Client: Which surface of the target does this minibinder cover?

Consultant: A mostly helical face of bacteriohemerythrin from Geoalkalibacter sp., where aromatic side chains lie among polar and charged ones. All the structures and binding effects we discuss are computed, not measured.

Client: The target sequence is: MTITAFIQWTPAYSVRNTVLDRQHQFVIEVINELYQARLHRRTALEFRAIFQKLSQYTRTHLAYEEKFLADNGYPEQEAHARLHQAMKIRIHAIEQQNETDDVDISQELFDFLKDWWLTHILEEDMRYAKYFENRSS

The starting binder is: NSPLSEEEREELREDKAMGQEFGEYLLKYSNDKEAVERYMRDIEEAENLEEWFKAFDALQEALEAAEQ

Co-folded model of the target and the binder:
């Protein structure tokens, strides 16, 4: 039992797609790793490396999801991609700040990461899950 | 002529590295380890992003069948 799991995956987060669910779980694991680095007072270099991993995986996952939605005819895929673009811009800005300043990560950053990812999954991703579920019926 | 720009090659390299890390994560939890290992080989051998994306699609199909 770990007291340091910042975000815990639950079945309520499933979009009923195995690879996408695993990708969401992996993002959550990286966010939890970043939180652990804060709690254990890891070096600025270590923290920056984990954040770069989060940024890289976020970009890669969002690109795969966008292609999945386009390939499968999700009508709102462009609007969904615009939400993704806003996140990618925000994450890039944080990376730039981390390179020029002390990487003392605030609780505000972790609240943002948790809120964005869980809200996106539970609201925006769930819209496409419902869309595909309705088509199969 | 090379079909990939410098930017595209760097992006593919980064995607492959992340895809391998995702594969290592999946090996801990998957019921179909052969499918995960095949995915990891496919992304390493991908020559462009389309081939890289296809590796994920094949993985999805295999994992969904295993978890039915």
């Amino acid at each position: 039992m770990t007291i340091t799991a910042f975000i815990q995956w639950t079945p309520a987060y499933s979009v009923r797609n195995t690879v996408l669910d695993r990708q969401h779980q992996f993002v959550i694991e990286v966010i939890n790793e970043l939180y652990q680095a804060r709690l254990h007072r890891r070096t600025a270099l270590e923290f920056r490396a984990i954040f770069q991993k989060l940024s890289q995986y976020t970009r890669t996952h969002l690109a795969y999801e966008e292609k999945f939605l386009a390939d499968n005819g999700y009508p709102e895929q462009e609007a969904h991609a615009r939400l993704h673009q806003a996140m990618k811009i925000r994450i890039h800005a944080i990376e730039q700040q981390n390179e020029t300043d002390d990487v003392d990560i605030s609780q505000e950053l972790f609240d943002f990461l948790k809120d964005w990812w869980l809200t996106h999954i539970l609201e925006e991703d769930m819209r496409y899950a419902k869309y595909f579920e309705n088509r199969s019926s | 002529n090379s079909p990939l720009s410098e930017e595209e090659r760097e992006e593919l390299r980064e995607d492959k590295a992340m895809g391998q890390e995702f594969g290592e994560y999946l090996l801990k939890y998957s019921n179909d380890k052969e499918a995960v290992e095949r995915y990891m080989r496919d992304i390493e051998e991908a020559e462009n992003l389309e081939e890289w994306f296809k590796a994920f699609d094949a993985l999805q199909e295999a994992l969904e069948a295993a978890e039915q």

What about arginine in place of Glu21, in binder helix 1? The glutamate grazes target Phe26 and Lys53.

Consultant: Predicted affinity falls, and the mutant has no reliable placement. A longer, positive side chain may sit poorly beside target Lys53.

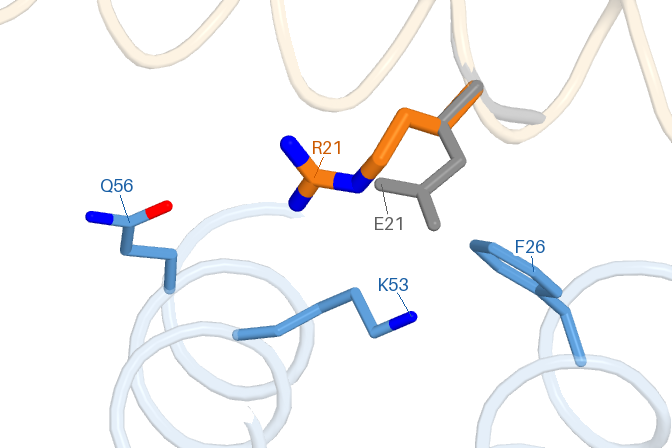
Arginine in place of Glu21, overlaid on the earlier pose near target Phe26, Lys53 and Gln56, with the old side chain gray, the new orange and target residues blue. Dashes in these pictures mark polar contacts in a single prediction; only those that persist from model to model count as bonds in the text.

Client: And tyrosine in place of that same Glu21?

Consultant: It is predicted to weaken binding too, again leaving the pose uncertain. Tyrosine is neutral, so bulk may be the shared problem. The starting design remains the current lead.

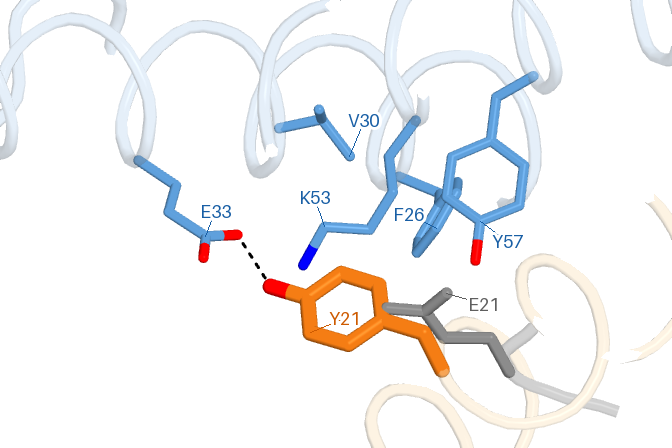
Tyrosine in place of Glu21, near target Phe26, Lys53 and Tyr57.

Client: Aspartate in place of Glu50, a helix 3 residue with no lasting target contact?

Consultant: Predicted affinity rises, and this mutant becomes the current lead. Asp50 only brushes target Lys67. Opposite charges may help, but so faint a contact explains little.

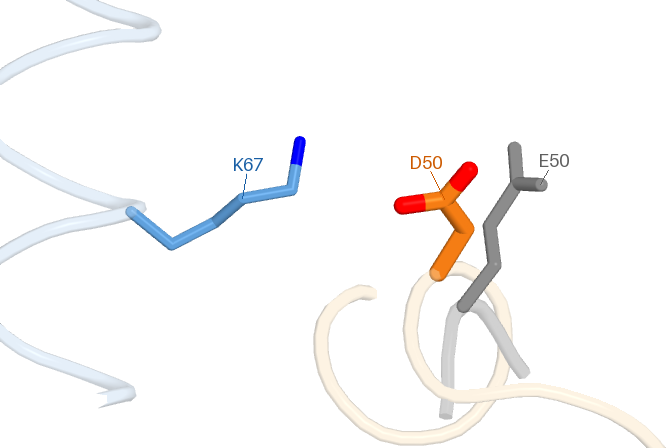
Aspartate in place of Glu50, near target Lys67.

Client: Tryptophan in place of Tyr25, in helix 1? The tyrosine rests against target Phe26 and Glu29, hydrogen bonding to the latter.

Consultant: This is predicted to strengthen binding and is kept. Trp25 preserves those contacts and also reaches target Arg22 and Gln25. Its larger ring system probably covers more surface while still donating a hydrogen bond.

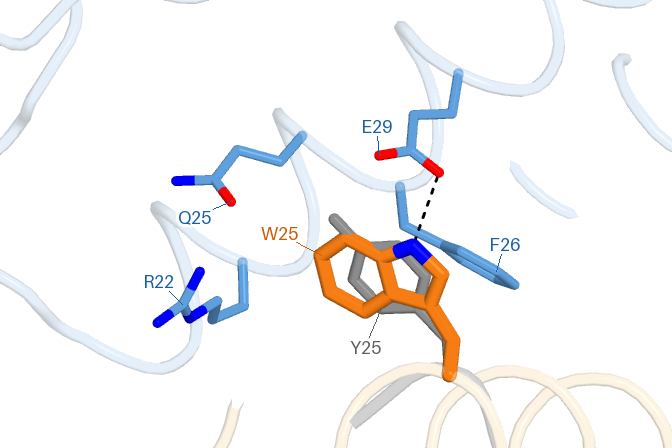
Tryptophan in place of Tyr25, with target Arg22, Gln25, Phe26 and Glu29.

Client: What about tyrosine in place of Phe22, with leucine in place of both Asp50 and Phe56? Binder Phe22, in helix 1, meets target Arg22, Gln23 and Phe26. In helix 3, Asp50 skims target Lys67 and Phe56 leans on target Tyr64.

Consultant: Predicted affinity falls sharply, so the current lead stays. No dependable pose emerges. The added hydroxyl may be hard to accommodate at position 22, but the three effects cannot be separated.

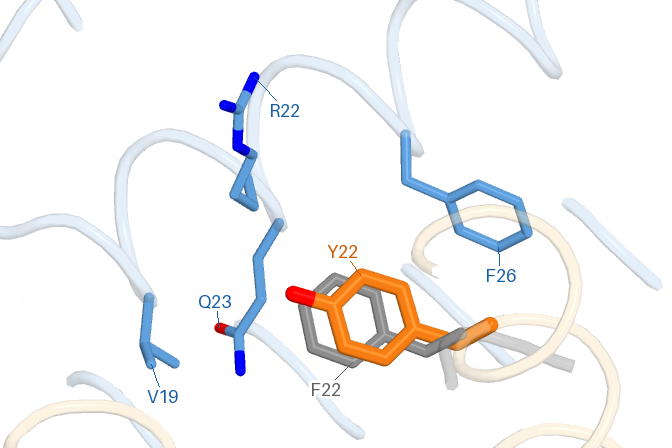
Tyrosine in place of Phe22, with target Val19, Arg22, Gln23 and Phe26.

Client: Leucine in place of Phe56 again, now with asparagine in place of Gln60? That helix 3 glutamine touches target Val19 and hydrogen bonds to the backbone of target Thr18 and Val19.

Consultant: The pair is predicted to strengthen binding and carries forward. Both smaller residues retain their predecessors' contacts. Binder Glu21 gains a salt bridge to target Lys53 and binder Glu64 meets target Thr18, while binder Met18 leaves target Phe26. Perhaps the helices settle differently, though neither substitution earns the credit alone.

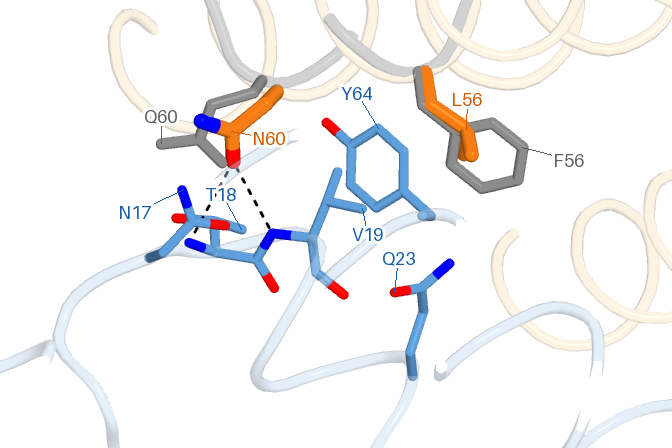
Asparagine in place of Gln60 and leucine in place of Phe56, with target Thr18, Val19 and Tyr64.

Client: Alanine in place of Lys54, which sits in helix 3 without consistently touching the target?

Consultant: Predicted affinity is essentially unchanged, and the substitution is not kept. Alanine makes no regular contact either, which probably explains it.

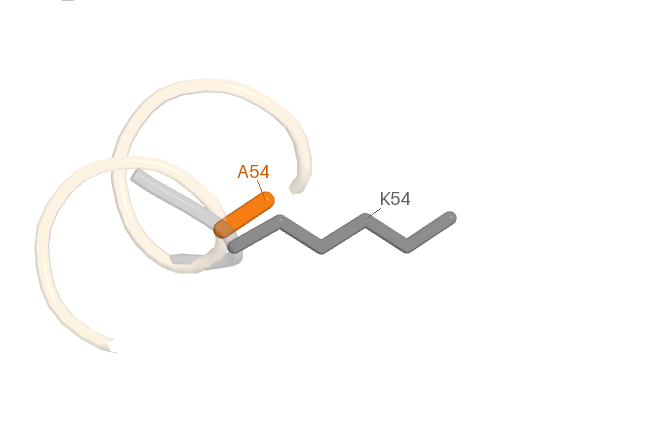
Alanine in place of Lys54, with no target residue near enough to draw.

Client: Aspartate in place of Glu21, which now lies against target Phe26 and pairs with target Lys53?

Consultant: Predicted binding holds about level, so Glu21 stays. Aspartate trades those contacts for a hydrogen bond to target Tyr57, plausibly an even exchange.

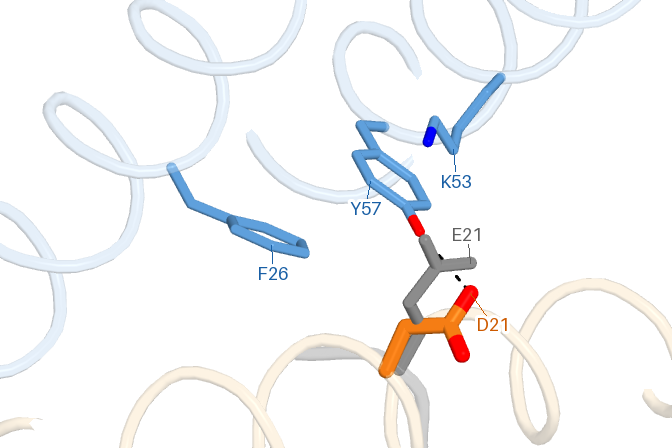
Aspartate in place of Glu21, with target Phe26, Lys53 and Tyr57.

Client: Lysine in place of Trp25, whose ring spans target Arg22, Gln25, Phe26 and Glu29?

Consultant: That is predicted to weaken binding greatly, and Trp25 stays. Lysine touches target Phe26 and forms a salt bridge with target Glu29, while binder Asp57 gains another with target Lys67. Charge pairs apparently cannot replace broad aromatic coverage here.

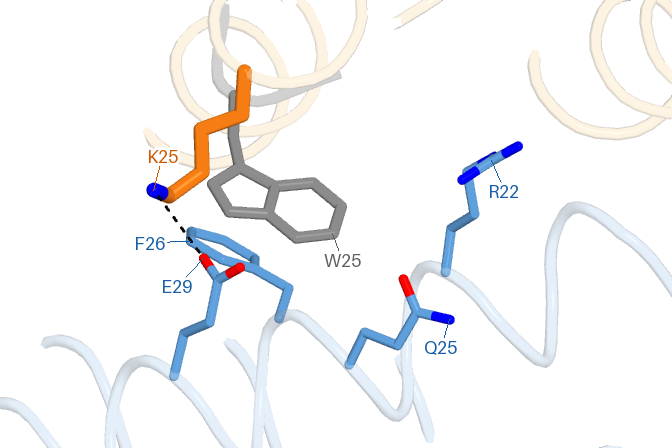
Lysine in place of Trp25, with target Arg22, Gln25, Phe26 and Glu29.

Client: Tyrosine in place of Asp15, in helix 1, which currently contacts target Thr60?

Consultant: Predicted affinity rises, and Tyr15 joins the current lead. It covers target Ala63 as well as Thr60. Their methyl groups likely suit a ring better than a carboxylate.

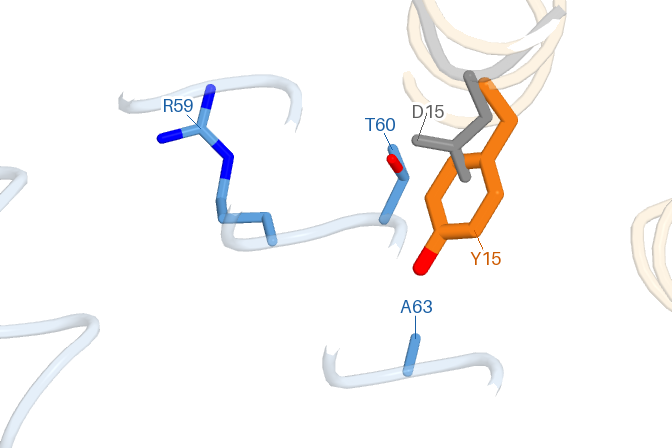
Tyrosine in place of Asp15, with target Arg59, Thr60 and Ala63.

Client: How about leucine in place of Glu21, phenylalanine in place of Trp52 and serine in place of Glu64? Glu21 now only grazes target Phe26 and Lys53. In helix 3, Trp52 brushes target Thr60 and Tyr64, and Glu64 touches target Thr18, hydrogen bonding to its backbone.

Consultant: Together they are predicted to strengthen binding, and all are kept. Leu21 lies against target Lys53, Phe52 sits on target Thr60, and Ser64 hydrogen bonds to target Thr18. Snugger nonpolar packing may contribute, but individual shares are unknown.

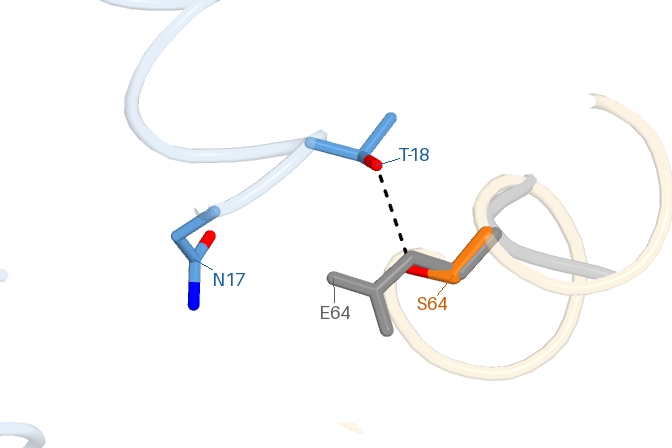
Serine in place of Glu64, with target Asn17 and Thr18.

Client: Methionine in place of Asp57? This helix 3 aspartate hydrogen bonds to target Tyr64 but sits near the similarly charged target Asp71.

Consultant: There is little change in predicted affinity, so Asp57 remains. Methionine nestles against target Tyr64 and Lys67. New packing and relief from repulsion may just offset the lost hydrogen bond.

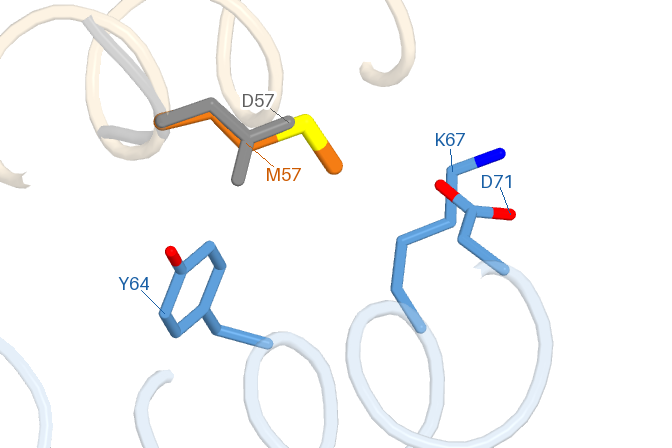
Methionine in place of Asp57, with target Tyr64, Lys67 and Asp71.

Client: In helix 1, serine in place of Glu14, methionine in place of Phe22 and tryptophan in place of Leu26? Glu14 touches target Gln56 and forms a salt bridge with target Arg59. Phe22 contacts target Arg22, Gln23, Phe26 and Tyr57, and Leu26 meets target Arg22.

Consultant: Predicted affinity falls steeply, and none is kept. The mutant cannot be placed with confidence. Losing the salt bridge, removing the ring or crowding position 26 could each be responsible.

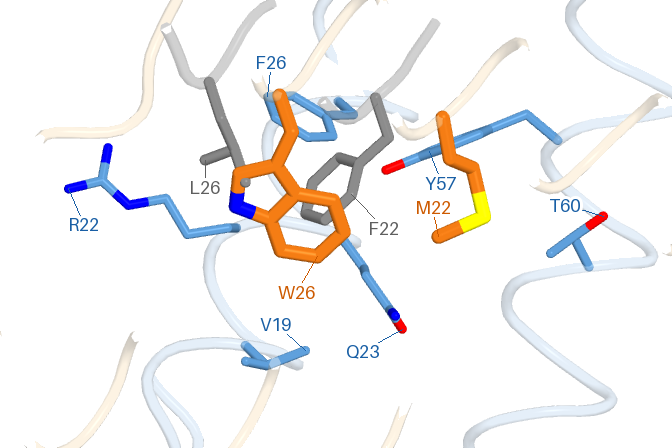
Methionine in place of Phe22 and tryptophan in place of Leu26, with target Arg22, Gln23, Phe26 and Tyr57.

Client: In helix 3, tyrosine in place of Leu56 and glycine in place of Leu59? These leucines rest on target Tyr64 and Val19, respectively.

Consultant: The mutant is predicted to weaken binding severely and is set aside. Tyr56 still meets target Tyr64, as binder Asp57 now does through packing, and it hydrogen bonds to target Gln23. But Gly59 loses target Val19, and binder Leu26, Phe52 and Phe53 lose target Arg22, Thr60 and Ala63, respectively. Glycine may leave a gap and loosen the helix, though tyrosine could share the blame.

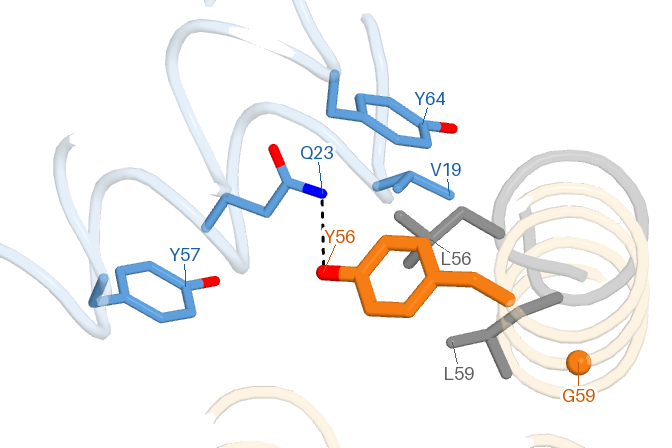
Tyrosine in place of Leu56 and glycine in place of Leu59, with target Val19, Gln23, Tyr57 and Tyr64.

Client: Glutamine in place of Phe22, the ring amid target Arg22, Gln23, Phe26 and Tyr57?

Consultant: A large fall in affinity is predicted, so Phe22 stays. The binding pose is unresolved. With the tyrosine and methionine mutants, this suggests that the site prefers a plain aromatic ring, although only glutamine isolates the position.

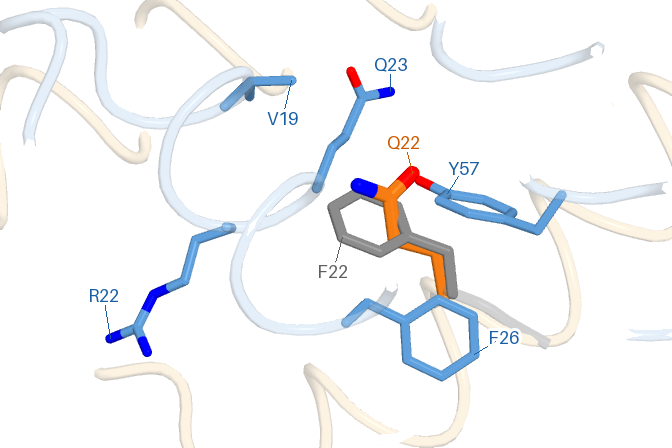
Glutamine in place of Phe22, overlaid on the earlier pose with target Arg22, Gln23, Phe26 and Tyr57.

Client: Phenylalanine in place of Met18, which reaches from helix 1 to target Gln56, Tyr57 and Thr60?

Consultant: It is predicted to weaken binding, leaving the current lead as it is. Phe18 gains target Gln23 and Phe26 but gives up Gln56, and binder Phe22 loses target Tyr57. The rigid ring may crowd its neighbour where flexible methionine fits.

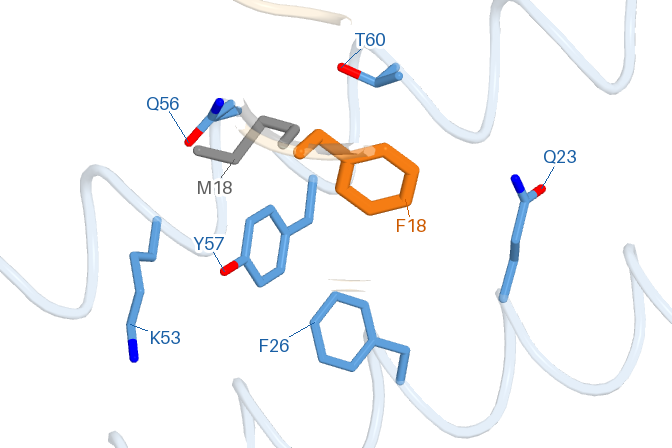
Phenylalanine in place of Met18, with target Gln23, Phe26, Gln56, Tyr57 and Thr60.

Client: Which design comes out best overall?

Consultant: The current lead, with predicted affinity far above that of the start: NSPLSEEEREELREYKAMGQLFGEWLLKYSNDKEAVERYMRDIEEAENLDEFFKALDALNEALSAAEQ

It carries Tyr15, Leu21, Trp25, Asp50, Phe52, Leu56, Asn60 and Ser64.

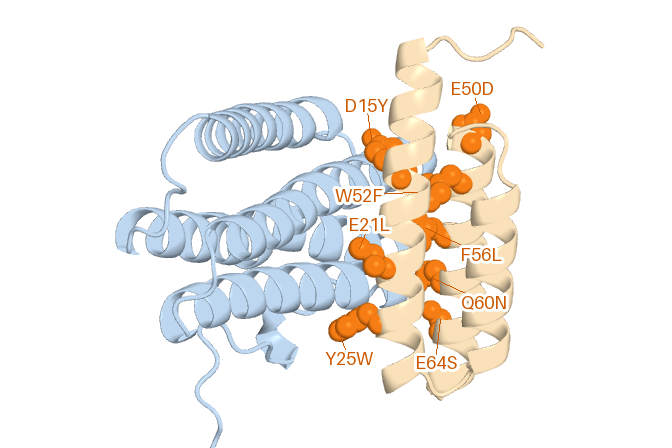
The final complex, with the target pale blue, the binder pale orange and side chains that differ from the start as orange spheres.

Client: So what does this target want from a binder?

Consultant: On binder helix 1, the predictions favor Phe22 and a broad Trp25 around target Phe26, a flexible Met18, and an aromatic Tyr15 over target Thr60 and Ala63. Binder Glu14 supplies a salt bridge to target Arg59.

On helix 3, they favor aspartate at position 50 and a nonpolar face of Phe52, Phe53, Leu56 and Leu59, covering target Thr60, Tyr64 and Val19. Short, polar Asn60 and Ser64 add hydrogen bonds around target Thr18. Support for that face and those bonds comes from contacts and combined substitutions.

The predictions argue against arginine or tyrosine at binder position 21, phenylalanine at 18, lysine at 25, replacing Phe22 and, less certainly, glycine at 59.